Nanobody design against a RelE/ParE family toxin

The target was a bacterial RelE/ParE family toxin from a type II toxin-antitoxin system.

Target sequence: MTGSMQIAFLETAQGELDGAIEYYNRERHSLGDEFLIEVLRALDRIAAFPEAWPQFSTRTRRCLLKRFPYGIIYQYSGNSILVIAVAHLHRKPDYWKRRHRV

Starting nanobody, numbered sequentially rather than by an antibody scheme: QVQLAETGGGLVQPGGARTLSCAASESNSGLIFMGWYRQAPGKPRELVAEILPPDSIDYGDSLKGRFTISRDNAANTVNLQMNNLAPEDTALYYCNAMEIRWGIITFYWGQGTQVTVSS

Here is the predicted structure of the unmutated complex.
């Protein structure tokens, strides 16, 4: 049976993604592209197995990237995924909780 | 919106080979990812292979070395070459794809094509 699932980013999560890509591209040529590939691969896994990752808050789950100290924090409901944050693991833990609650 | 059509399934003898093909209904430049998952009866779905962007390929942990994914971007087609097939490869094989359009990421799944390896 055919199907689809939409993934959307909160504007701030999109900003975090873009910022991380820019940061890594400054660190080494094409490293930001490698970061983006890892994010897209993780989103594919989230779409395929939306409930397989540990809950991170009441309404979110977190999928950790392999090569980068980042997690994708998302909500899953029905046919869609909402990315709440692309969070660096060593920054203020919990800064994303305010977004989740709003 | 995007429709995925898998072909190439069927009955195969152990040690045999088969090529699966998946064609996307749209030839727009929005498709940046294509891949394959499979599900055997009574088992969870598992990754077989994916290609993202055209030169970034990942394979399922137990499938590396026997399966090869390739993509024809002009035809919006992805192929899965499967070699040395065994009964544990019996499954429904699903094509999937990712489209980015208007800032929205959409994942699509095909109906699947059955591959059956005689025991």
């Amino acid at each position: 049976m055919t199907g689809s699932m939409q993934i959307a980013f909160l504007e701030t999560a999109q900003g975090e993604l873009d910022g991380a890509i820019e940061y890594y591209n400054r660190e080494r040529h094409s490293l930001g592209d490698e970061f983006l590939i890892e994010v897209l691969r993780a989103l594919d896994r989230i779409a395929a197995f939306p409930e397989a990752w540990p809950q991170f808050s009441t309404r979110t789950r977190r999928c950790l990237l392999k090569r980068f100290p980042y997690g994708i924090i998302y909500q899953y409901s029905g046919n869609s995924i909402l990315v709440i944050a692309v969070a660096h693991l060593h920054r203020k833990p919990d800064y994303w909780k305010r977004r989740h609650r709003v | 919106q995007v429709q995925l059509a898998e072909t190439g399934g069927g009955l195969v003898q152990p040690g045999g080979a088969r090529t699966l093909s998946c064609a996307a209904s749209e030839s727009n430049s929005g498709l940046i990812f294509m891949g394959w998952y499979r599900q055997a009866p009574g088992k969870p779905r598992e990754l077989v292979a994916e290609i993202l962007p055209p030169d970034s390929i990942d394979y399922g942990d137990s499938l590396k070395g026997r399966f090869t994914i390739s993509r024809d971007n002009a035809a919006n087609t992805v192929n899965l070459q499967m070699n040395n097939l065994a009964p544990e490869d019996t499954a429904l094989y699903y094509c999937n794809a990712m489209e980015i359009r208007w800032g929205i990421i959409t994942f699509y799944w095909g109906q699947g094509t059955q591959v059956t390896v005689s025991s």

All the structures and effects described here came from a computational model, and however plausible, they have not been checked by experiment.

The first candidate carried I32V in the binder's CDR1, and the predicted effect was neutral. I32 had only grazed L40 on a target helix, and valine, one carbon shorter, did the same. There was probably little there to lose. The starting design remained the template, the best design so far and the one on which the next candidate was built.

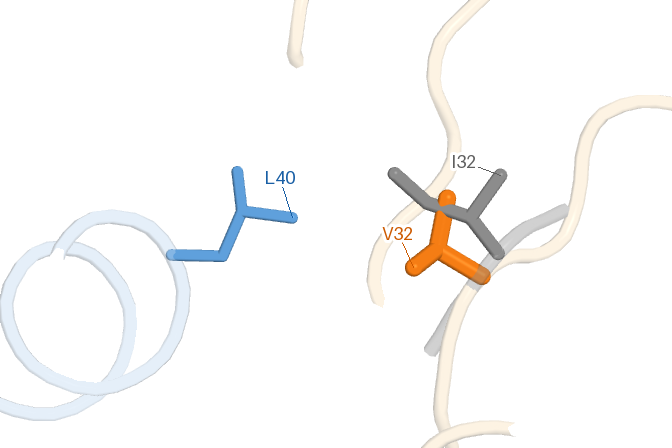
I32V beside target L40, with the old side chain in gray, the new one in orange and target residues in blue. Throughout, dashed lines are the polar contacts of just the one model drawn; a bond that most other predictions lack is treated as absent in the text.

Next came D58E in CDR2, which made no appreciable difference to the prediction. The aspartate had rested against target R41 and formed a salt bridge with target R45. Glutamate kept both interactions and, with its longer reach, also paired its charge with target R41 and K66. Exposed salt bridges compete with water and restrain flexible side chains, which may be why the additions brought no gain. The template kept D58.

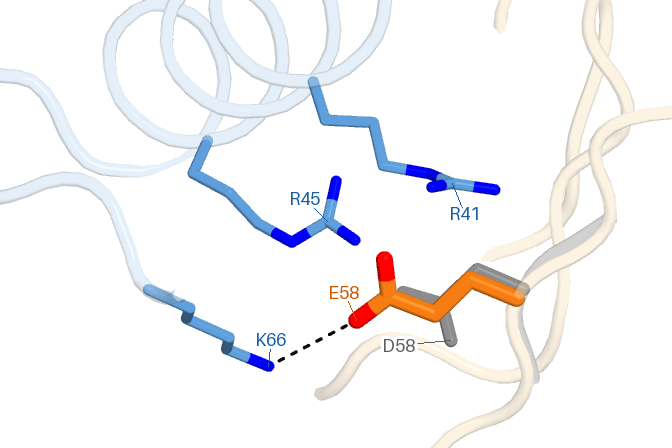
D58E with target R41, R45 and K66.

L52I, also in CDR2, had a neutral predicted effect. Leucine had packed against target L40, whereas isoleucine, which branches closer to the backbone, lay against target I37 and R41. One patch of the helix had apparently been traded for another of similar value, and the substitution was set aside.

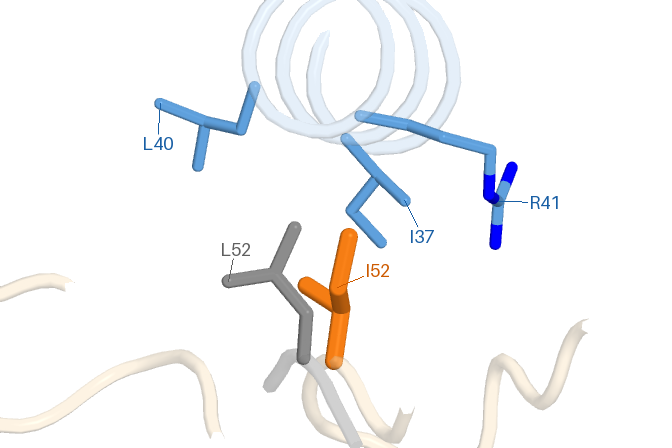
L52I with target I37, L40 and R41.

Combining L52N with Y108F in CDR3 left the prediction essentially level. The polar asparagine gave up target L40 and only brushed I37, while F108 sat against target S4 as the tyrosine had, without needing the hydroxyl. Elsewhere, binder F33 gained packing on target L40 and R41, and binder E50 on target D44, but binder I104 and T106 came away from target Q6. These shifts may have cancelled out. The template was unchanged.

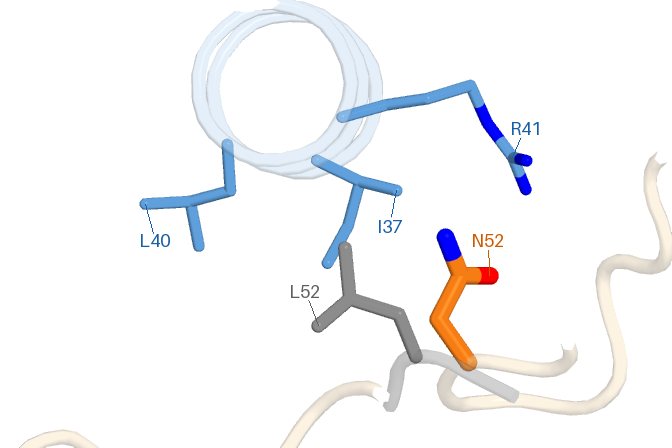
L52N with target I37, L40 and R41.

For the pair F33H in CDR1 and L52M, the predicted effect was negligible. Histidine lay against target D44 as phenylalanine had, and methionine kept the contact with target L40 while extending to R41. With isoleucine, asparagine and methionine all tolerated, binder position 52 appeared undemanding. Neither substitution was kept.

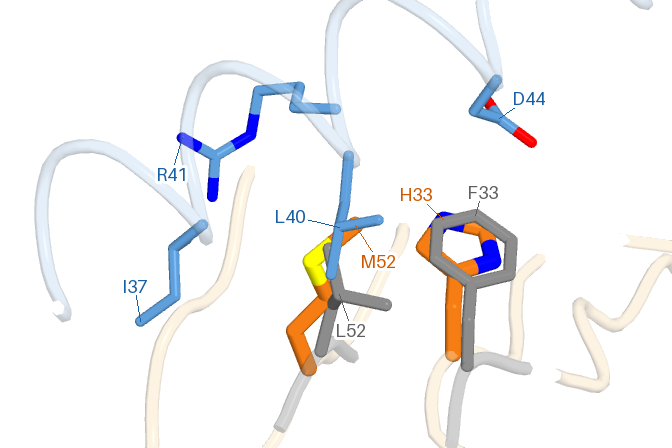
L52M and F33H with target I37, L40, R41 and D44.

The candidate with F107R and Y108L, both in CDR3, had a strongly negative predicted effect. In the template, binder F107 made a backbone hydrogen bond with target M5 and set its ring among target I7, L43, D44 and A47, while binder Y108 rested on target S4. After the substitutions the model could not place the nanobody with confidence, so there were no new contacts to interpret. A charged arginine in that largely nonpolar site was a plausible cause, although a role for Y108L could not be excluded. The pair was discarded.

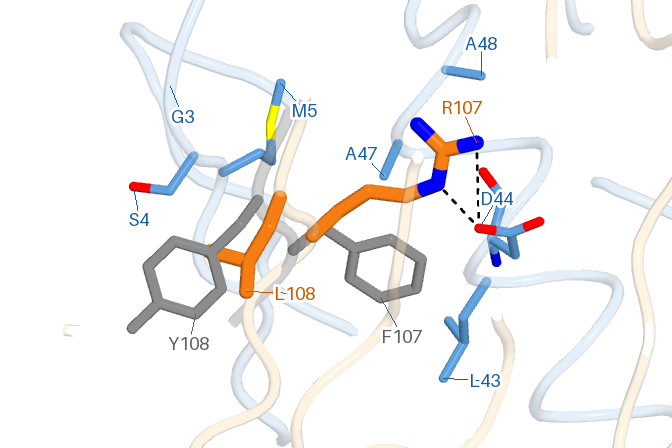
F107R and Y108L with target G3, S4, M5, L43, D44, A47 and A48.

L52I returned alongside P53M in CDR2, and the predicted effect was neither positive nor negative. Isoleucine again moved from target L40 to I37 and R41. Neither proline nor methionine at position 53 held a consistent contact with the target, so the added substitution seemed to contribute little. The starting design was still the template.

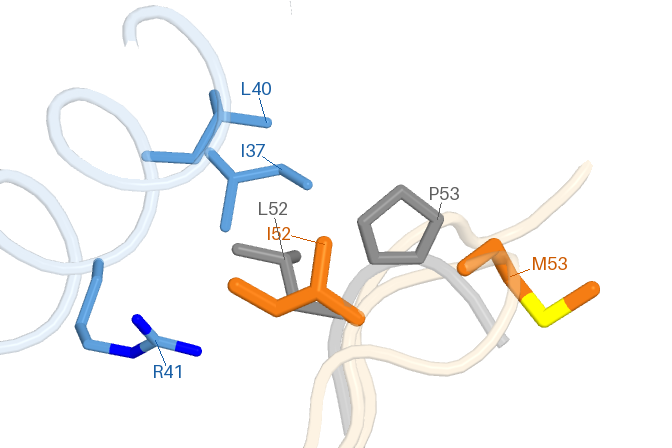
L52I and P53M with target I37, L40 and R41.

With M98L in CDR3, the predicted effect was positive. Methionine had packed against target L40, yet leucine made only glancing contact with target I7 and D44. Around it, binder F33 settled onto target L40 and R41, and binder L52 left L40. The shorter, less flexible leucine may have let its neighbors fit better, but the contacts did not clearly explain the gain. This candidate became the template.

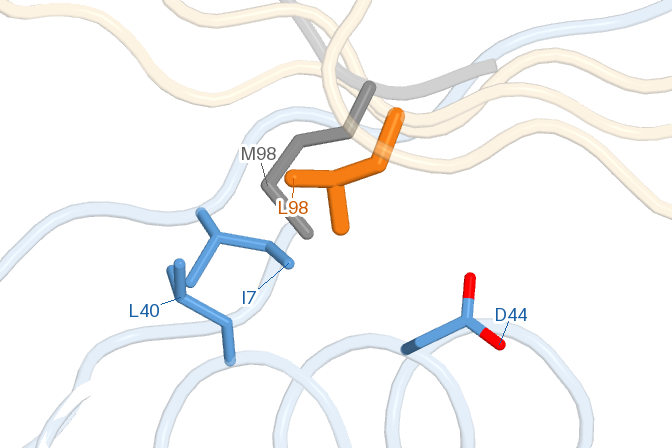
M98L with target I7, L40 and D44.

N96Q and Y108F, introduced together in CDR3, had a negative predicted effect. Their own contacts looked unchanged: glutamine hydrogen-bonded to target D44 as asparagine had, and phenylalanine stayed on target S4. The differences lay elsewhere. Binder F33 lost target L40 and R41, and binder I105 lost its packing on target I7, while binder M34, L52 and W109 picked up target D44, R41 and A47, respectively. This suggested a less favorable seating of the nanobody, which could not be assigned to either substitution alone. The M98L template stood.

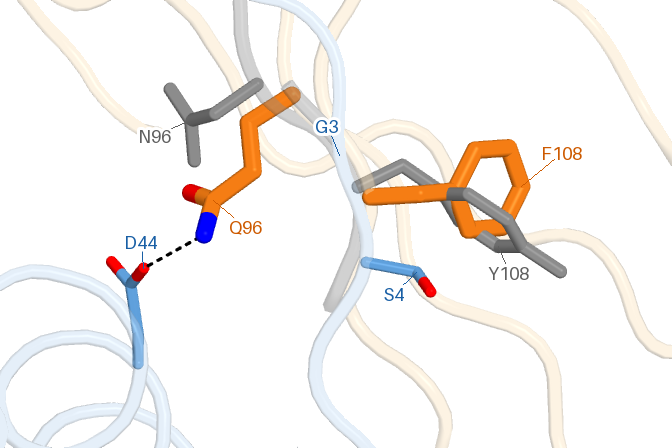
Y108F and N96Q with target G3, S4 and D44.

When F33W was paired with E50H in CDR2, the predicted effect was sharply negative. Tryptophan kept the contacts with target L40 and R41 and added D44. Binder E50 had been close to the like charge of target D44, but it had also formed a salt bridge with target R45. Histidine packed against D44 and hydrogen-bonded to it, at the cost of that bridge. Target R45 also lost its salt bridge with binder D58 and its packing with binder L47, and binder W109 left target T2. Stripping R45 of these partners probably outweighed the new contacts around D44, though the bulk of tryptophan may have contributed. Both substitutions were dropped.

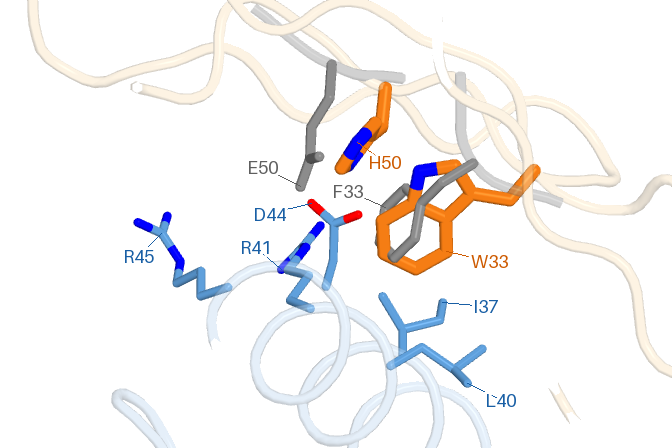
F33W and E50H with target I37, L40, R41, D44 and R45.

I105Y in CDR3 produced a positive predicted effect. Isoleucine had hydrogen-bonded through its backbone to target I7 and packed against that same residue. Tyrosine preserved both interactions and reached on to target F9, L40 and L43. Its large ring thus spanned the nonpolar surface between the target's strand and helix, a likely source of the gain. Binder I104, L52 and Y37 also gained packing on target A8, L40 and D44, respectively, while binder F33 withdrew from L40 and R41 and binder W109 from T2. The template now carried M98L and I105Y.

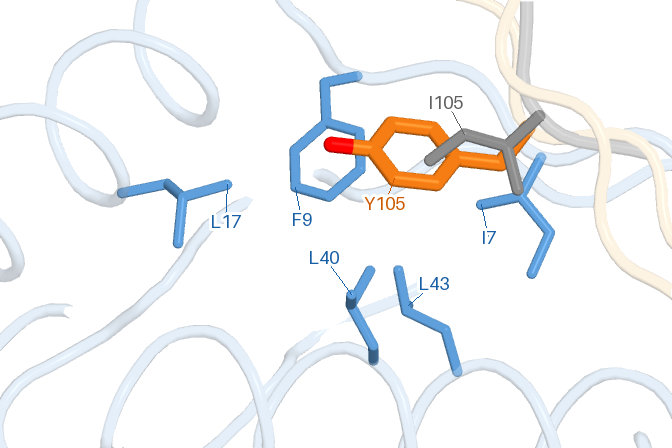
I105Y with target I7, F9, L17, L40 and L43.

The next candidate joined F33Q to P54L in CDR2, and its predicted effect was positive. Phenylalanine had been packing on target D44, whereas glutamine only skimmed L40 and D44. Proline at position 54 had made no lasting contact, but leucine lay against target D33 and I37. Binder P53 also came onto target L40, and the salt bridge with target R41 passed from binder E50 to D58. Wider coverage of the helix by CDR2 was an appealing explanation, but neither substitution was tested alone. Both entered the template.

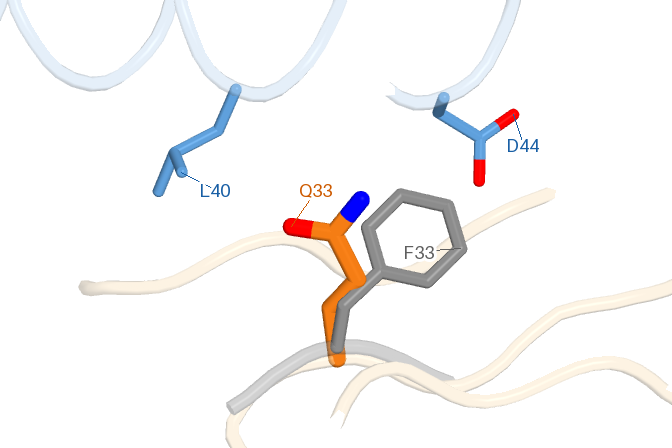
F33Q with target L40 and D44.

W102G in CDR3 was neutral in its predicted effect. Neither tryptophan nor glycine engaged the target in any steady way, which probably explains why so large a side chain could be removed without consequence. The template retained W102.

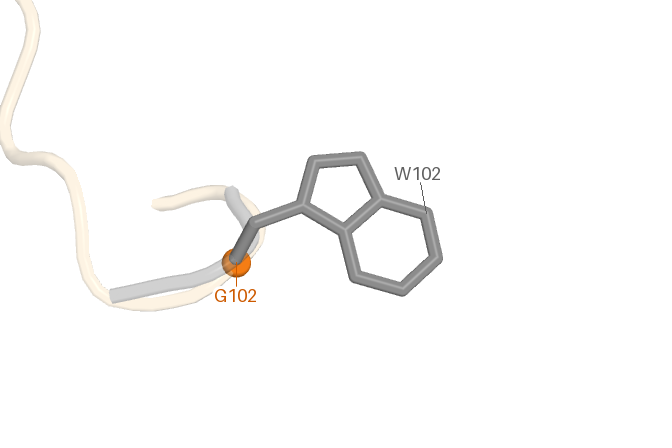
W102G, with no target residue near enough to be drawn.

With L54R, the prediction scarcely moved. Arginine packed against target D33 and I37 as leucine had, and added a salt bridge with D33. Both side chains offer a stretch of nonpolar carbon, so the shared packing may have mattered more than the charge. Leucine stayed in the template.

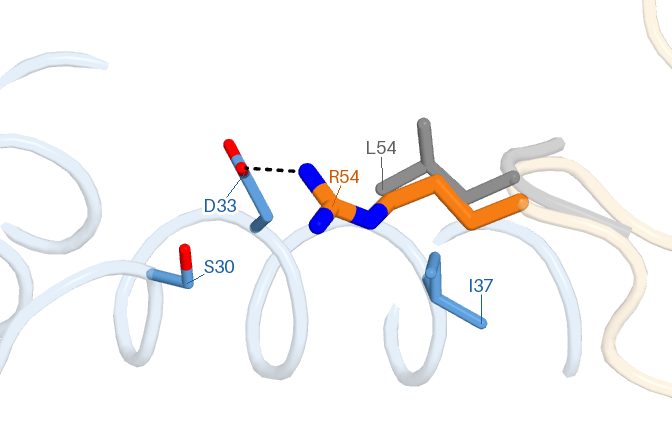
L54R with target S30, D33 and I37.

L98F together with F107H gave a strongly negative predicted effect. Histidine kept the backbone hydrogen bond with target M5 and the packing on D44 and A47, and even added a hydrogen bond to D44, but it lost target I7 and L43. Those residues were taken up by F98, whose leucine predecessor had only grazed target L40 in this template. Binder I32 gained L40, while binder I104 and T106 lost target A8 and Q6. The smaller, more polar histidine may have suited the site poorly, or the new ring at position 98 may have crowded CDR3. The pair was rejected.

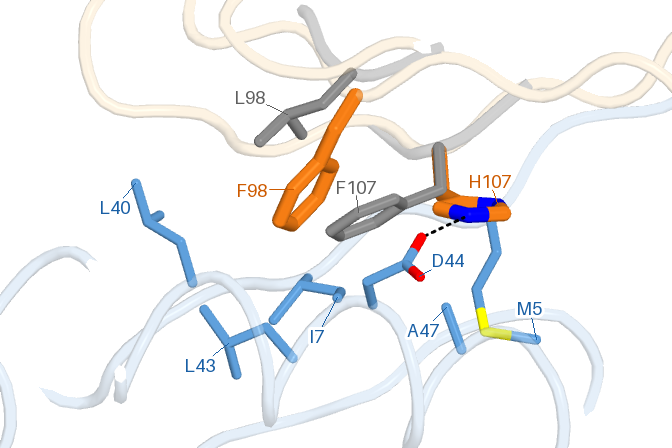
F107H and L98F with target M5, I7, L40, L43, D44 and A47.

N96Q was then tried alone, and the predicted effect was neutral. Glutamine again preserved the hydrogen bond with target D44. Binder Q33 gained a hydrogen bond to D44, while binder Y37 lost its bond to target R45 and binder Y105 its packing on target I7. Either amide therefore seemed acceptable here. The earlier setback with Y108F may have depended on the combination or on the older template. N96 was retained.

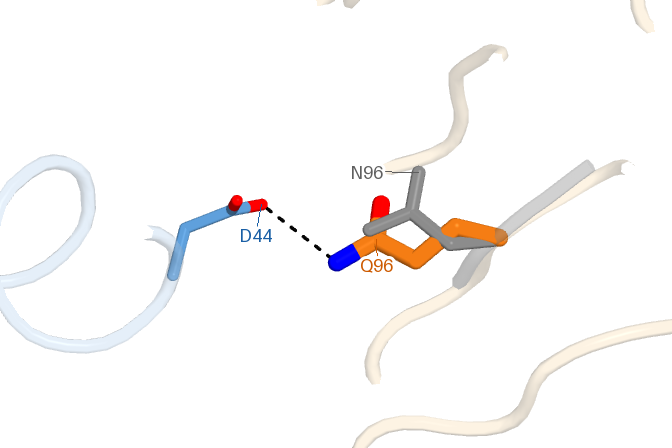
N96Q with target D44.

The best design overall was the template carrying F33Q, P54L, M98L and I105Y. Together, these substitutions had a large positive predicted effect relative to the start, and the interface was modelled with confidence.

Final nanobody: QVQLAETGGGLVQPGGARTLSCAASESNSGLIQMGWYRQAPGKPRELVAEILPLDSIDYGDSLKGRFTISRDNAANTVNLQMNNLAPEDTALYYCNALEIRWGIYTFYWGQGTQVTVSS

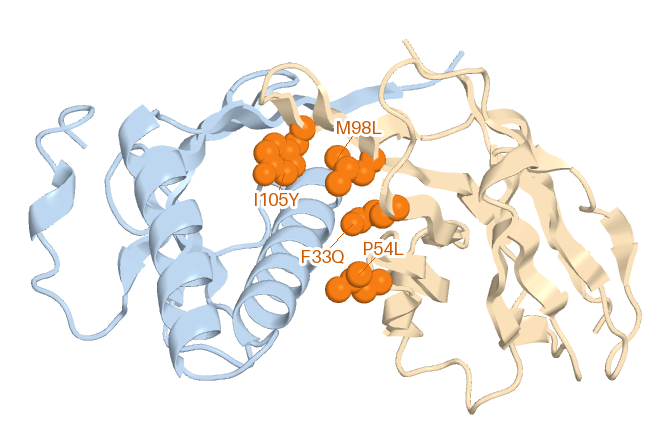
The final complex, with the target in pale blue, the binder in pale orange and the side chains that differ from the start as orange spheres.

The predictions favored a binder that ran along the target's N-terminal strand while covering the neighboring helix. Binder positions 105, 107 and 109 made backbone hydrogen bonds with target I7, M5 and G3, respectively. Aromatic side chains suited the nonpolar surface alongside: Y105 against target I7, F9, L40 and L43, and F107 against I7, L43 and A47. Nearby, leucine was preferred to methionine at binder position 98.

On the helix, the model favored acidic residues at binder positions 50 and 58 facing target R41 and R45, and an amide at position 96 for target D44. The framework took part too, with binder Y37 hydrogen-bonding to target D44 and R45, binder L47 packing on target R45, and binder R45 on target F49, although none of these was varied. At binder position 54, either leucine or arginine could cover target D33 and I37, while positions 32, 52, 53 and 102 tolerated the changes tried.

The predictions argued against a polar or charged replacement for binder F107 and against giving up the acidic partners of target R45, with the caveat that both warnings came from paired substitutions. Extra salt bridges on their own brought no predicted benefit, whereas extending an aromatic ring across the target's nonpolar surface did.